Shaping a minibinder against a Rieske domain protein

The starting design is a 94-residue minibinder that lays its second and third helices against a Rieske domain-containing protein from Sedentaria. The complexes described here are computer models, and every binding outcome is a prediction drawn from them.

Target sequence: MADSNWHKVGDVTSLSRRRCHPLYAETNKNDDLVLLFARGQFHAMEAWCSHLGGPLFKGDIEDFQGRPHIMCPWHGYMFDVEKGTNSIGLRQEVFPTKVEEGHVWVQYKCPLKLEPIGR

Starting binder sequence: GHYKWEDIKNPKAREFIKKAVKEFIKFVKALKNLSYKERKRLLKERYKFAQEMLSKYGGEIFSEEELIAINEVLTELVREFLKKRYPEIFEDEQ

Co-folded model of the target and the binder:
Amino acid sequence: MADSNWHKVGDVTSLSRRRCHPLYAETNKNDDLVLLFARGQFHAMEAWCSHLGGPLFKGDIEDFQGRPHIMCPWHGYMFDVEKGTNSIGLRQEVFPTKVEEGHVWVQYKCPLKLEPIGR
Amino acid sequence: GHYKWEDIKNPKAREFIKKAVKEFIKFVKALKNLSYKERKRLLKERYKFAQEMLSKYGGEIFSEEELIAINEVLTELVREFLKKRYPEIFEDEQ
Repeated sequence: MADSNWHKVGDVTSLSRRRCHPLYAETNKNDDLVLLFARGQFHAMEAWCSHLGGPLFKGDIEDFQGRPHIMCPWHGYMFDVEKGTNSIGLRQEVFPTKVEEGHVWVQYKCPLKLEPIGR
Repeated sequence: GHYKWEDIKNPKAREFIKKAVKEFIKFVKALKNLSYKERKRLLKERYKFAQEMLSKYGGEIFSEEELIAINEVLTELVREFLKKRYPEIFEDEQ
């Protein structure tokens, strides 16, 4: 039904100025995503680290094994921004993105906002 | 996955953690005269090094589940020590 929907999250020019943006889900906090910008491309991933729930959107994008990774600020686990994989077996779910008519879109089960939502 | 020191039964894993903590304490002592920015950068490089080493050597000695457990215990010990000594490193977790 709506679980294949594309959701507009913002302007490409604005969103490309920072490496990370939290994307707030209207459903609940566990559904939040992080929008990542690396090597000229946007990626979308679960916002909370699969280890213990650390906030990936507060982390840094680091080069690791020749590929950009998001590093959790709590324990330093790194996830490939495209694949969501981790070198020792942890995984983050990733979601498709696209750029269309100057906007970034994310394919997700619910709408996503750049501003915090009262939940 | 949430592992504590007492969950680590494999003697090789326990020895690896003890050695790593000892090396980490030496590393932290070397941070005395570094700026906050320098300390934070070196912590990131330590995380990269640790995960590369666990990935490389764990596949020969430790299972994937053991690698996760080792890294969780080691990281928690490191975080507890750093939070006491340099709490400002963790300001951006808020």

On the binder's helix 2, K44 and K48 meet an acidic patch formed by the target's D60 and E62, while Y47 and Q51 lie along the strands holding the target's M71, G76 and M78. Helix 3 faces the target's H51, W74, H75, Y77 and I88. Each variant is made from the best design so far and compared with it.

What does G59L/I68D do to the starting design? G59, in helix 2, has no steady contact, while I68, in helix 3, packs against the target's I88 and L90. Computed binding goes up sharply, and both substitutions are kept. D68 hydrogen-bonds to the target's H51 and Y77, and L59 grazes its S87 and I88. Elsewhere, binder R41 gains a salt bridge to target E62 and binder S55 a hydrogen bond to target Q65, though binder E72, T75 and E76 lose contacts. A carboxylate plausibly suits the two polar rings, but the credit belongs to the pair.

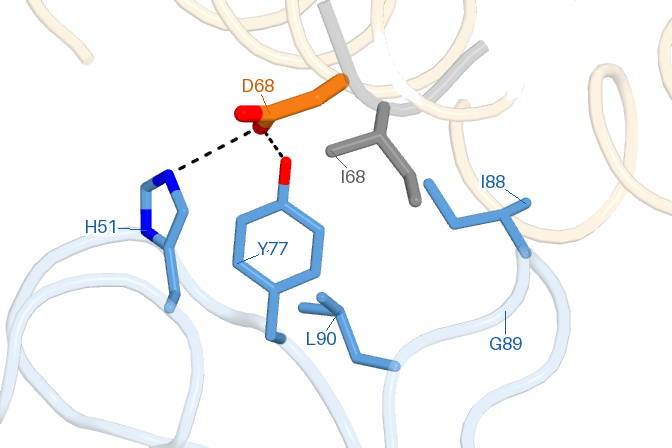
I68D beside the target's H51, Y77, I88 and L90, with the old side chain gray, the new one orange and target residues blue. Each close-up shows one of several predicted models, with close polar atoms joined by dashes; the discussion ignores those that don't recur across predictions.

How does R41A/Y47Q fare? Both sit in helix 2, where R41 pairs with the target's E62 and Y47 rests on its M71, H75 and G76. The predicted loss is large, and no reliable bound arrangement emerges. Giving up a charge pair and a broad aromatic surface together may be too much.

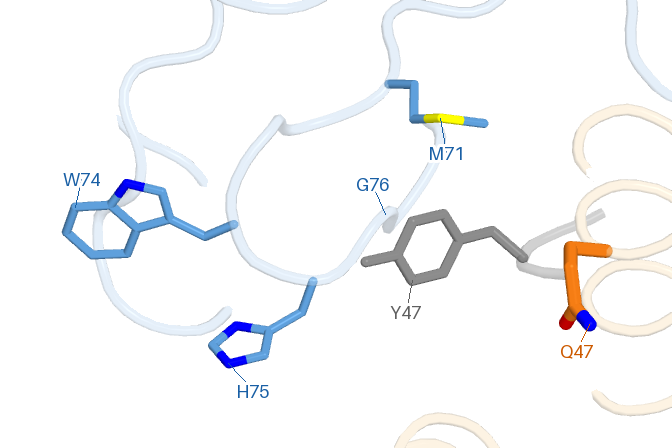
Y47Q laid onto the earlier design's pose, near the target's M71, W74, H75 and G76.

What about K44R/L54M/S55G/D68E? K44 bridges the target's D60 and E62 and packs on its M71. L54 touches target I88, S55 meets target Q65 and S87, and D68 bonds to target H51 and Y77. Predicted binding is much weaker. R44 keeps the salt bridges but leaves the methionine, and M54 keeps its packing, while G55 and E68 lose their hydrogen bonds. The longer acid may fit poorly, and glycine tends to loosen helices.

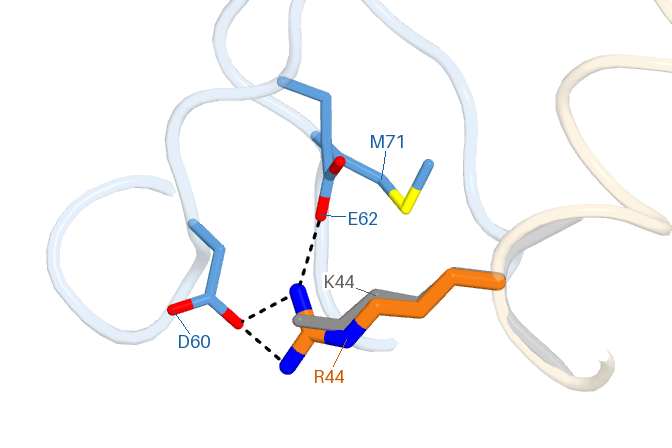
K44R beside the target's D60, E62 and M71.

Is there room for G1M/Y47N/K48F/N71L? G1, at the binder's tip, brushes the target's L52, and Y47 covers its M71, H75 and G76. K48 pairs with target E62, bonds to the D63 backbone and packs on F64 and M78, while helix 3's N71 bonds to target Y77. The variant comes out far behind in the prediction, without a convincing placement. Phenylalanine and leucine cannot make those polar links, and asparagine is a small stand-in for a ring, so several causes are possible.

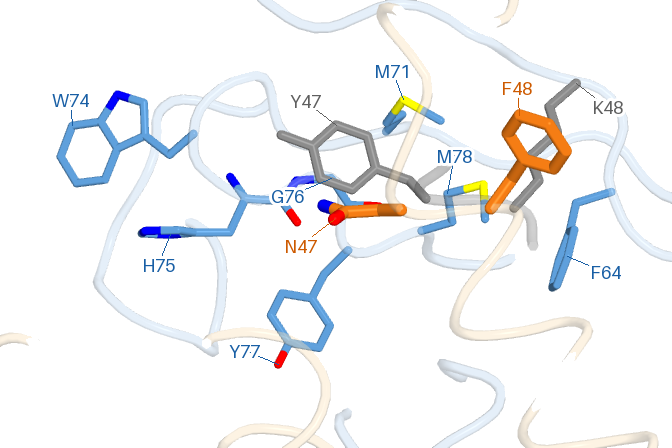
Y47N and K48F laid onto the earlier design's pose, near the target's F64, M71, H75, G76 and M78.

What happens with K48M/Q51E/S55A/L59I, all in helix 2? K48 holds the target's E62, and Q51 bonds to its N86 and the backbone of G76 and M78. S55 bonds to target Q65, and L59 skims target S87 and I88. Computed binding drops steeply, and the docking is uncertain. A likely cost is losing a positive charge and adding a negative one near an acidic surface.

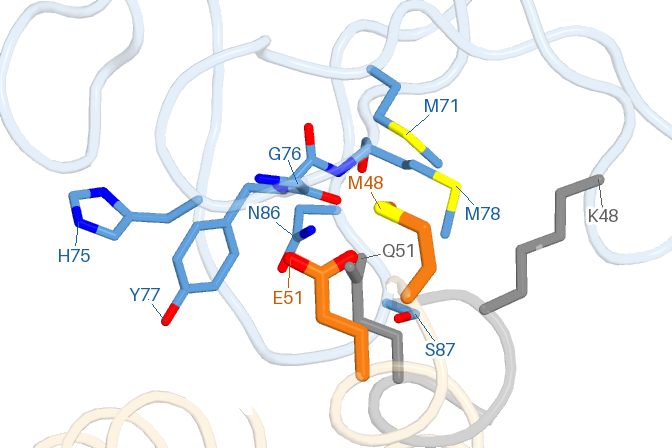
Q51E and K48M laid onto the earlier design's pose, near the target's M71, G76, M78, N86 and S87.

Do the conservative substitutions R41K/I61L matter? R41 reaches the target's E62, while I61, also in helix 2, has no lasting contact. The result is a large predicted loss, with no dependable model of the complex. Lysine's shorter reach might contribute, but the contacts alone do not explain so large a drop.

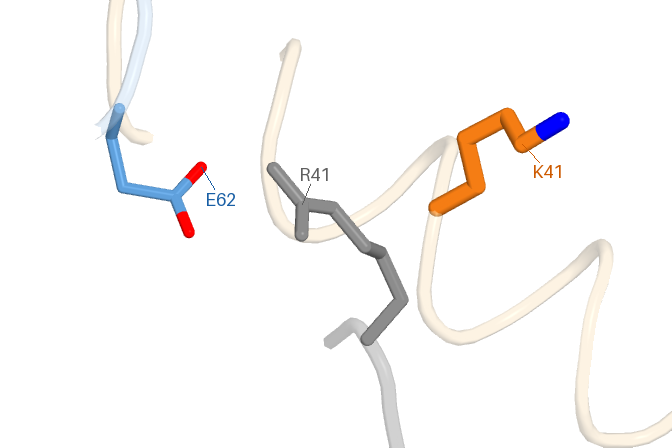
R41K laid onto the earlier design's pose, near the target's E62.

And K29R, in helix 1, where the lysine has no regular contact with the target? Predicted binding is stronger, and this becomes the best design so far. R29 makes no steady contact either, and the binder's L67 and N71 even lose packing on the target's I88 and Y77. The interface offers no explanation for the gain.

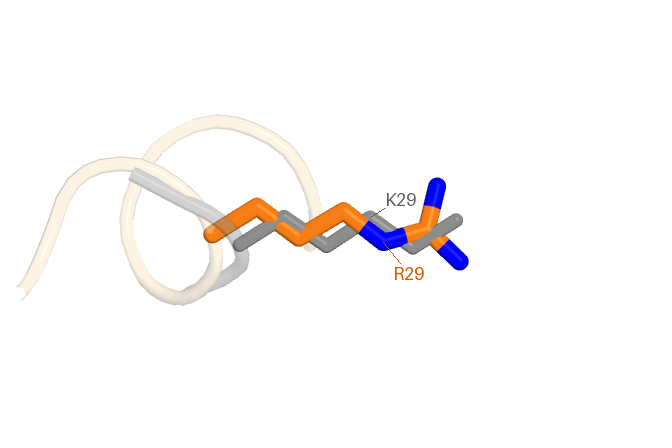
K29R, with no target residue close enough to be drawn.

Where does Q51E/S55K/D68A/E72D lead? Q51 bonds to the target's G76, M78 and N86, S55 to its Q65, and D68 to its H51 and Y77. E72, in helix 3, has no steady partner. Computed binding falls a long way. E51 gains a bond to target S87 but loses the one to the G76 backbone, perhaps because glutamate lacks the amide that donates it. K55 keeps serine's contacts. A68 gives up target H51, and although its backbone and D72 both bond to target Y77, that seems not to compensate.

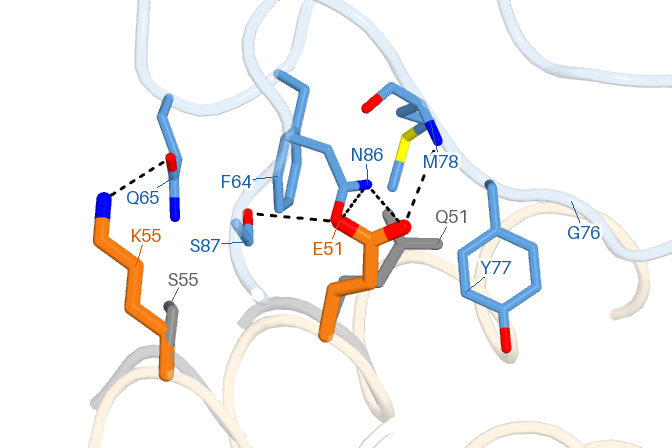
Q51E and S55K among the target's Q65, G76, M78, N86 and S87.

What does S55E do by itself? The serine bonds to the target's Q65 and packs on its S87. The prediction puts this variant far behind. E55 keeps both contacts, but the neighboring binder residue E52 loses its own bond to Q65. The larger side chain may disturb a closely fitted spot.

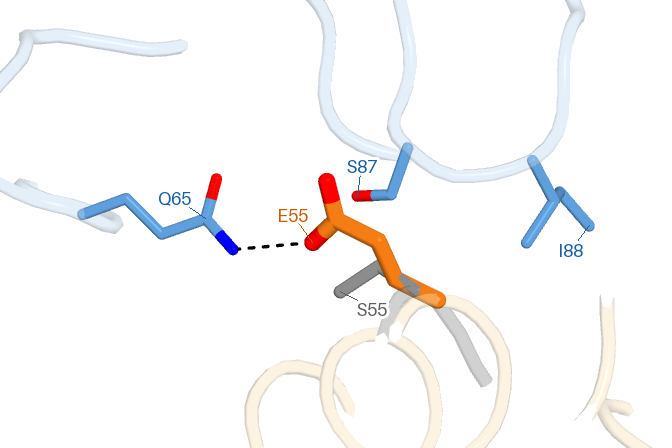
S55E beside the target's Q65, S87 and I88.

Does F27K/S55E behave differently? F27, in helix 1, has no steady target contact, and S55 again starts against the target's Q65 and S87. Predicted binding is again much weaker. K27 stays off the interface and E55 keeps serine's partners. Despite some new contacts elsewhere, binder E52 loses target Q65 and binder K44 loses packing on target D60. S55E alone could account for the drop.

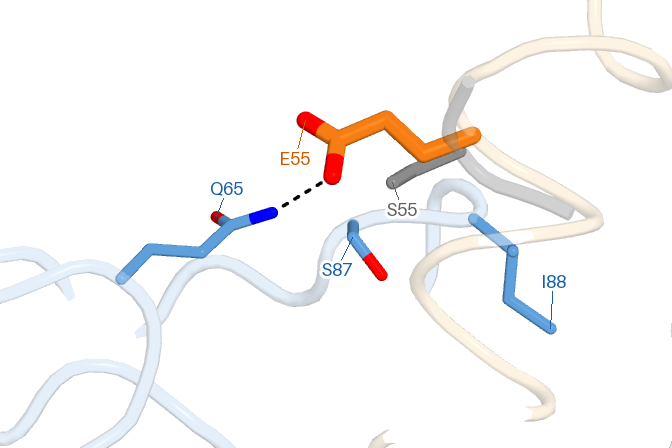
S55E, in the variant with F27K, near the target's Q65, S87 and I88.

What comes of G1Q/E52D/E64L/E72T? G1 now brushes the target's H75, and E52 packs on its F64 and bonds to its Q65. Helix 3's E64 and E72 have no steady partners. This is a predicted gain, and all four substitutions carry forward. Q1 packs on target L52, D52 keeps glutamate's contacts, and T72 stays free. L64 reaches target I88, as does binder L67, while binder Q51 and N71 pack on target Y77. Better hydrophobic cover of I88 is a plausible reason, though no substitution is isolated.

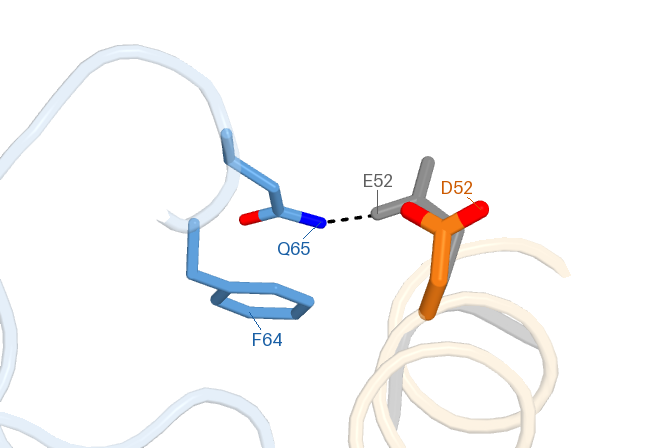
E52D beside the target's F64 and Q65.

How does the tip respond to Q1R, where glutamine lies against the target's L52? Computed binding goes down heavily, and the binder's position becomes uncertain. A charged group may sit badly by that leucine, but one peripheral contact hardly explains the size of the loss.

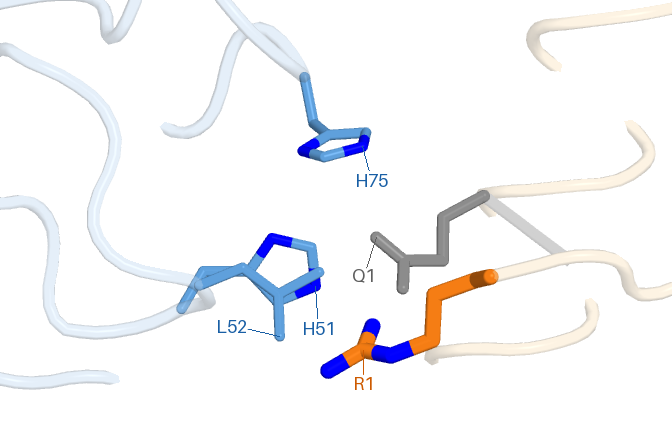
Q1R laid onto the earlier design's pose, near the target's H51, L52 and H75.

What is the effect of K4R/K19N/R41K/S55E? K4, in the opening loop, and K19, in helix 1, have no steady contacts. R41 pairs with the target's E62, and S55 meets its Q65 and S87. The variant comes out behind in the prediction. R4 and N19 remain off the interface, K41 loses the salt bridge, and E55 adds a bond to target S87. Either interface substitution could be responsible, and the contacts leave it unclear why this loss is milder than with S55E alone.

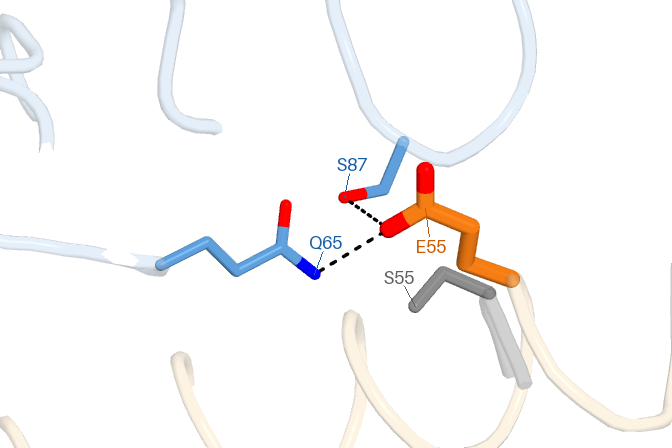
S55E, in the variant with K4R/K19N/R41K, beside the target's Q65 and S87.

Would S55D, a shorter acid in serine's place against the target's Q65 and S87, change the picture? It brings a large predicted loss. D55 keeps both contacts, while binder Q1 slips off target L52. The contacts reveal little, but since glycine, alanine, lysine and both acids appear here only in losing variants, a small, neutral hydroxyl may fit best.

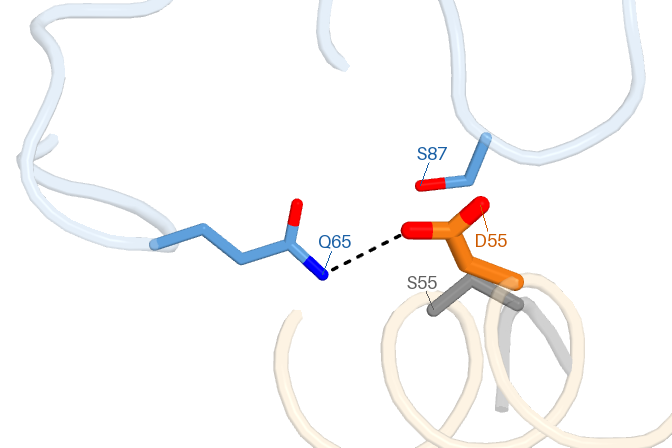
S55D beside the target's Q65 and S87.

What if the tyrosine changes places, in Y47I/N71Y? Y47 covers the target's M71, H75 and G76, and N71 bonds to and packs on its Y77. Predicted binding is far weaker, and the binder shifts. I47 no longer reaches target H75. Y71 bonds to that histidine's backbone and packs on target Y77 and I88, but asparagine's hydrogen bond is gone, as is the salt bridge from binder R41. The relocated bulk may push the helices out of register.

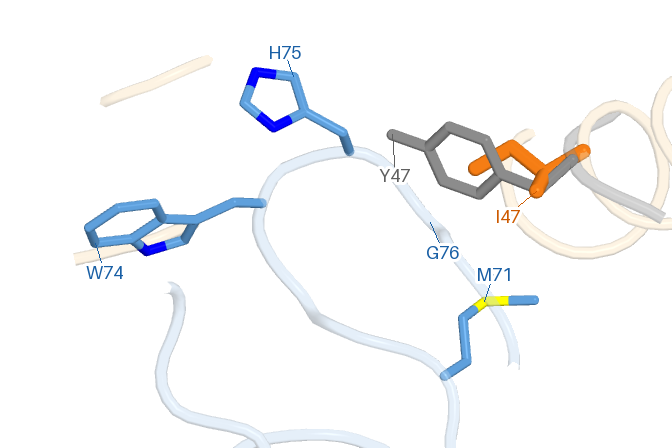
Y47I beside the target's M71, W74, H75 and G76.

How does Q1V/Q51N/D68S/N71Q turn out? Q1 touches the target's L52, Q51 bonds to its G76, M78 and N86, D68 to its H51 and Y77, and N71 to its Y77. Computed binding declines sharply, with no trustworthy arrangement. The three hydrogen-bonding positions stay polar but change shape, which suggests that reach matters as well as polarity.

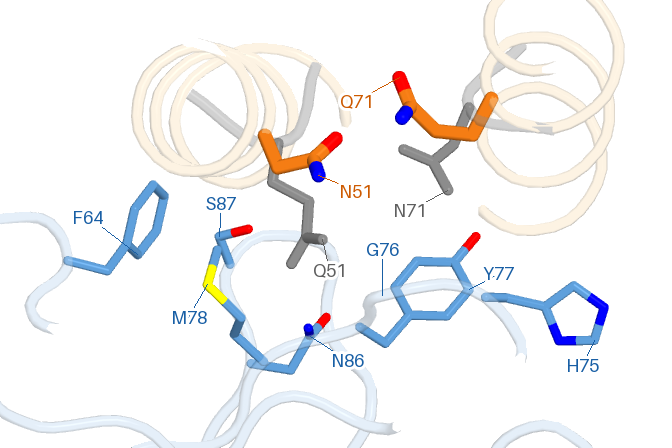
Q51N and N71Q laid onto the earlier design's pose, near the target's G76, Y77, M78 and N86.

What follows from K44E/S55K? K44 bridges the target's D60 and E62 and touches its M71, and S55 sits by its Q65 and S87. The predicted loss is large, and the model finds no convincing fit. Glutamate facing two acids would be expected to repel them, though lysine at 55 may share the blame.

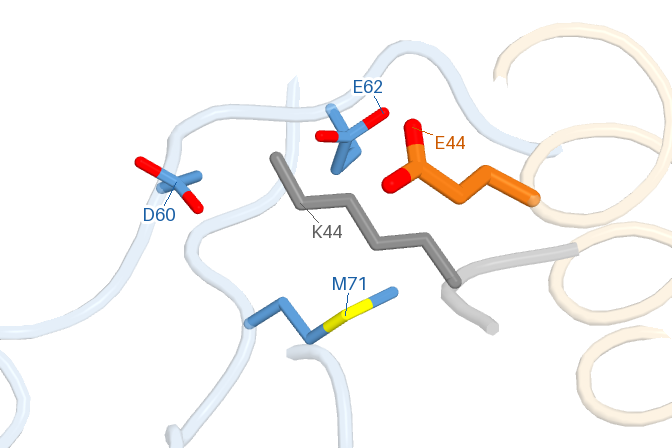
K44E laid onto the earlier design's pose, near the target's D60, E62 and M71.

The best design overall carries G1Q/K29R/E52D/G59L/E64L/I68D/E72T. Its predicted binding is much stronger than the starting design's, and its interface is modeled with confidence.

Final binder sequence: QHYKWEDIKNPKAREFIKKAVKEFIKFVRALKNLSYKERKRLLKERYKFAQDMLSKYGLEIFSLEELDAINTVLTELVREFLKKRYPEIFEDEQ

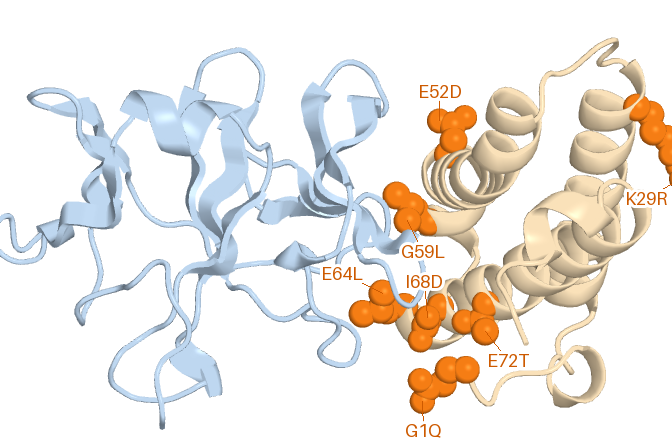
The final complex, with the target pale blue, the binder pale orange and side chains that differ from the start as orange spheres.

Against this target, the predictions favor a helix 2 that brings R41, K44 and K48 to the target's acidic D60 and E62. They favor an aromatic ring at binder position 47 over the target's M71, H75 and G76, glutamine at 51 to bond with the strand backbone, and D52 and S55 facing the target's Q65. The binder's leucines at 54, 59, 64 and 67 surround the target's I88, while D68 bonds to the target's H51 and Y77, and N71 to that same tyrosine.

The predictions argue against an acid at binder position 55 and arginine at position 1. They also discourage removing helix 2's positive charges, replacing Y47, or resizing the hydrogen-bonding side chains at 51, 68 and 71, although those lessons come from variants with several substitutions and are less certain.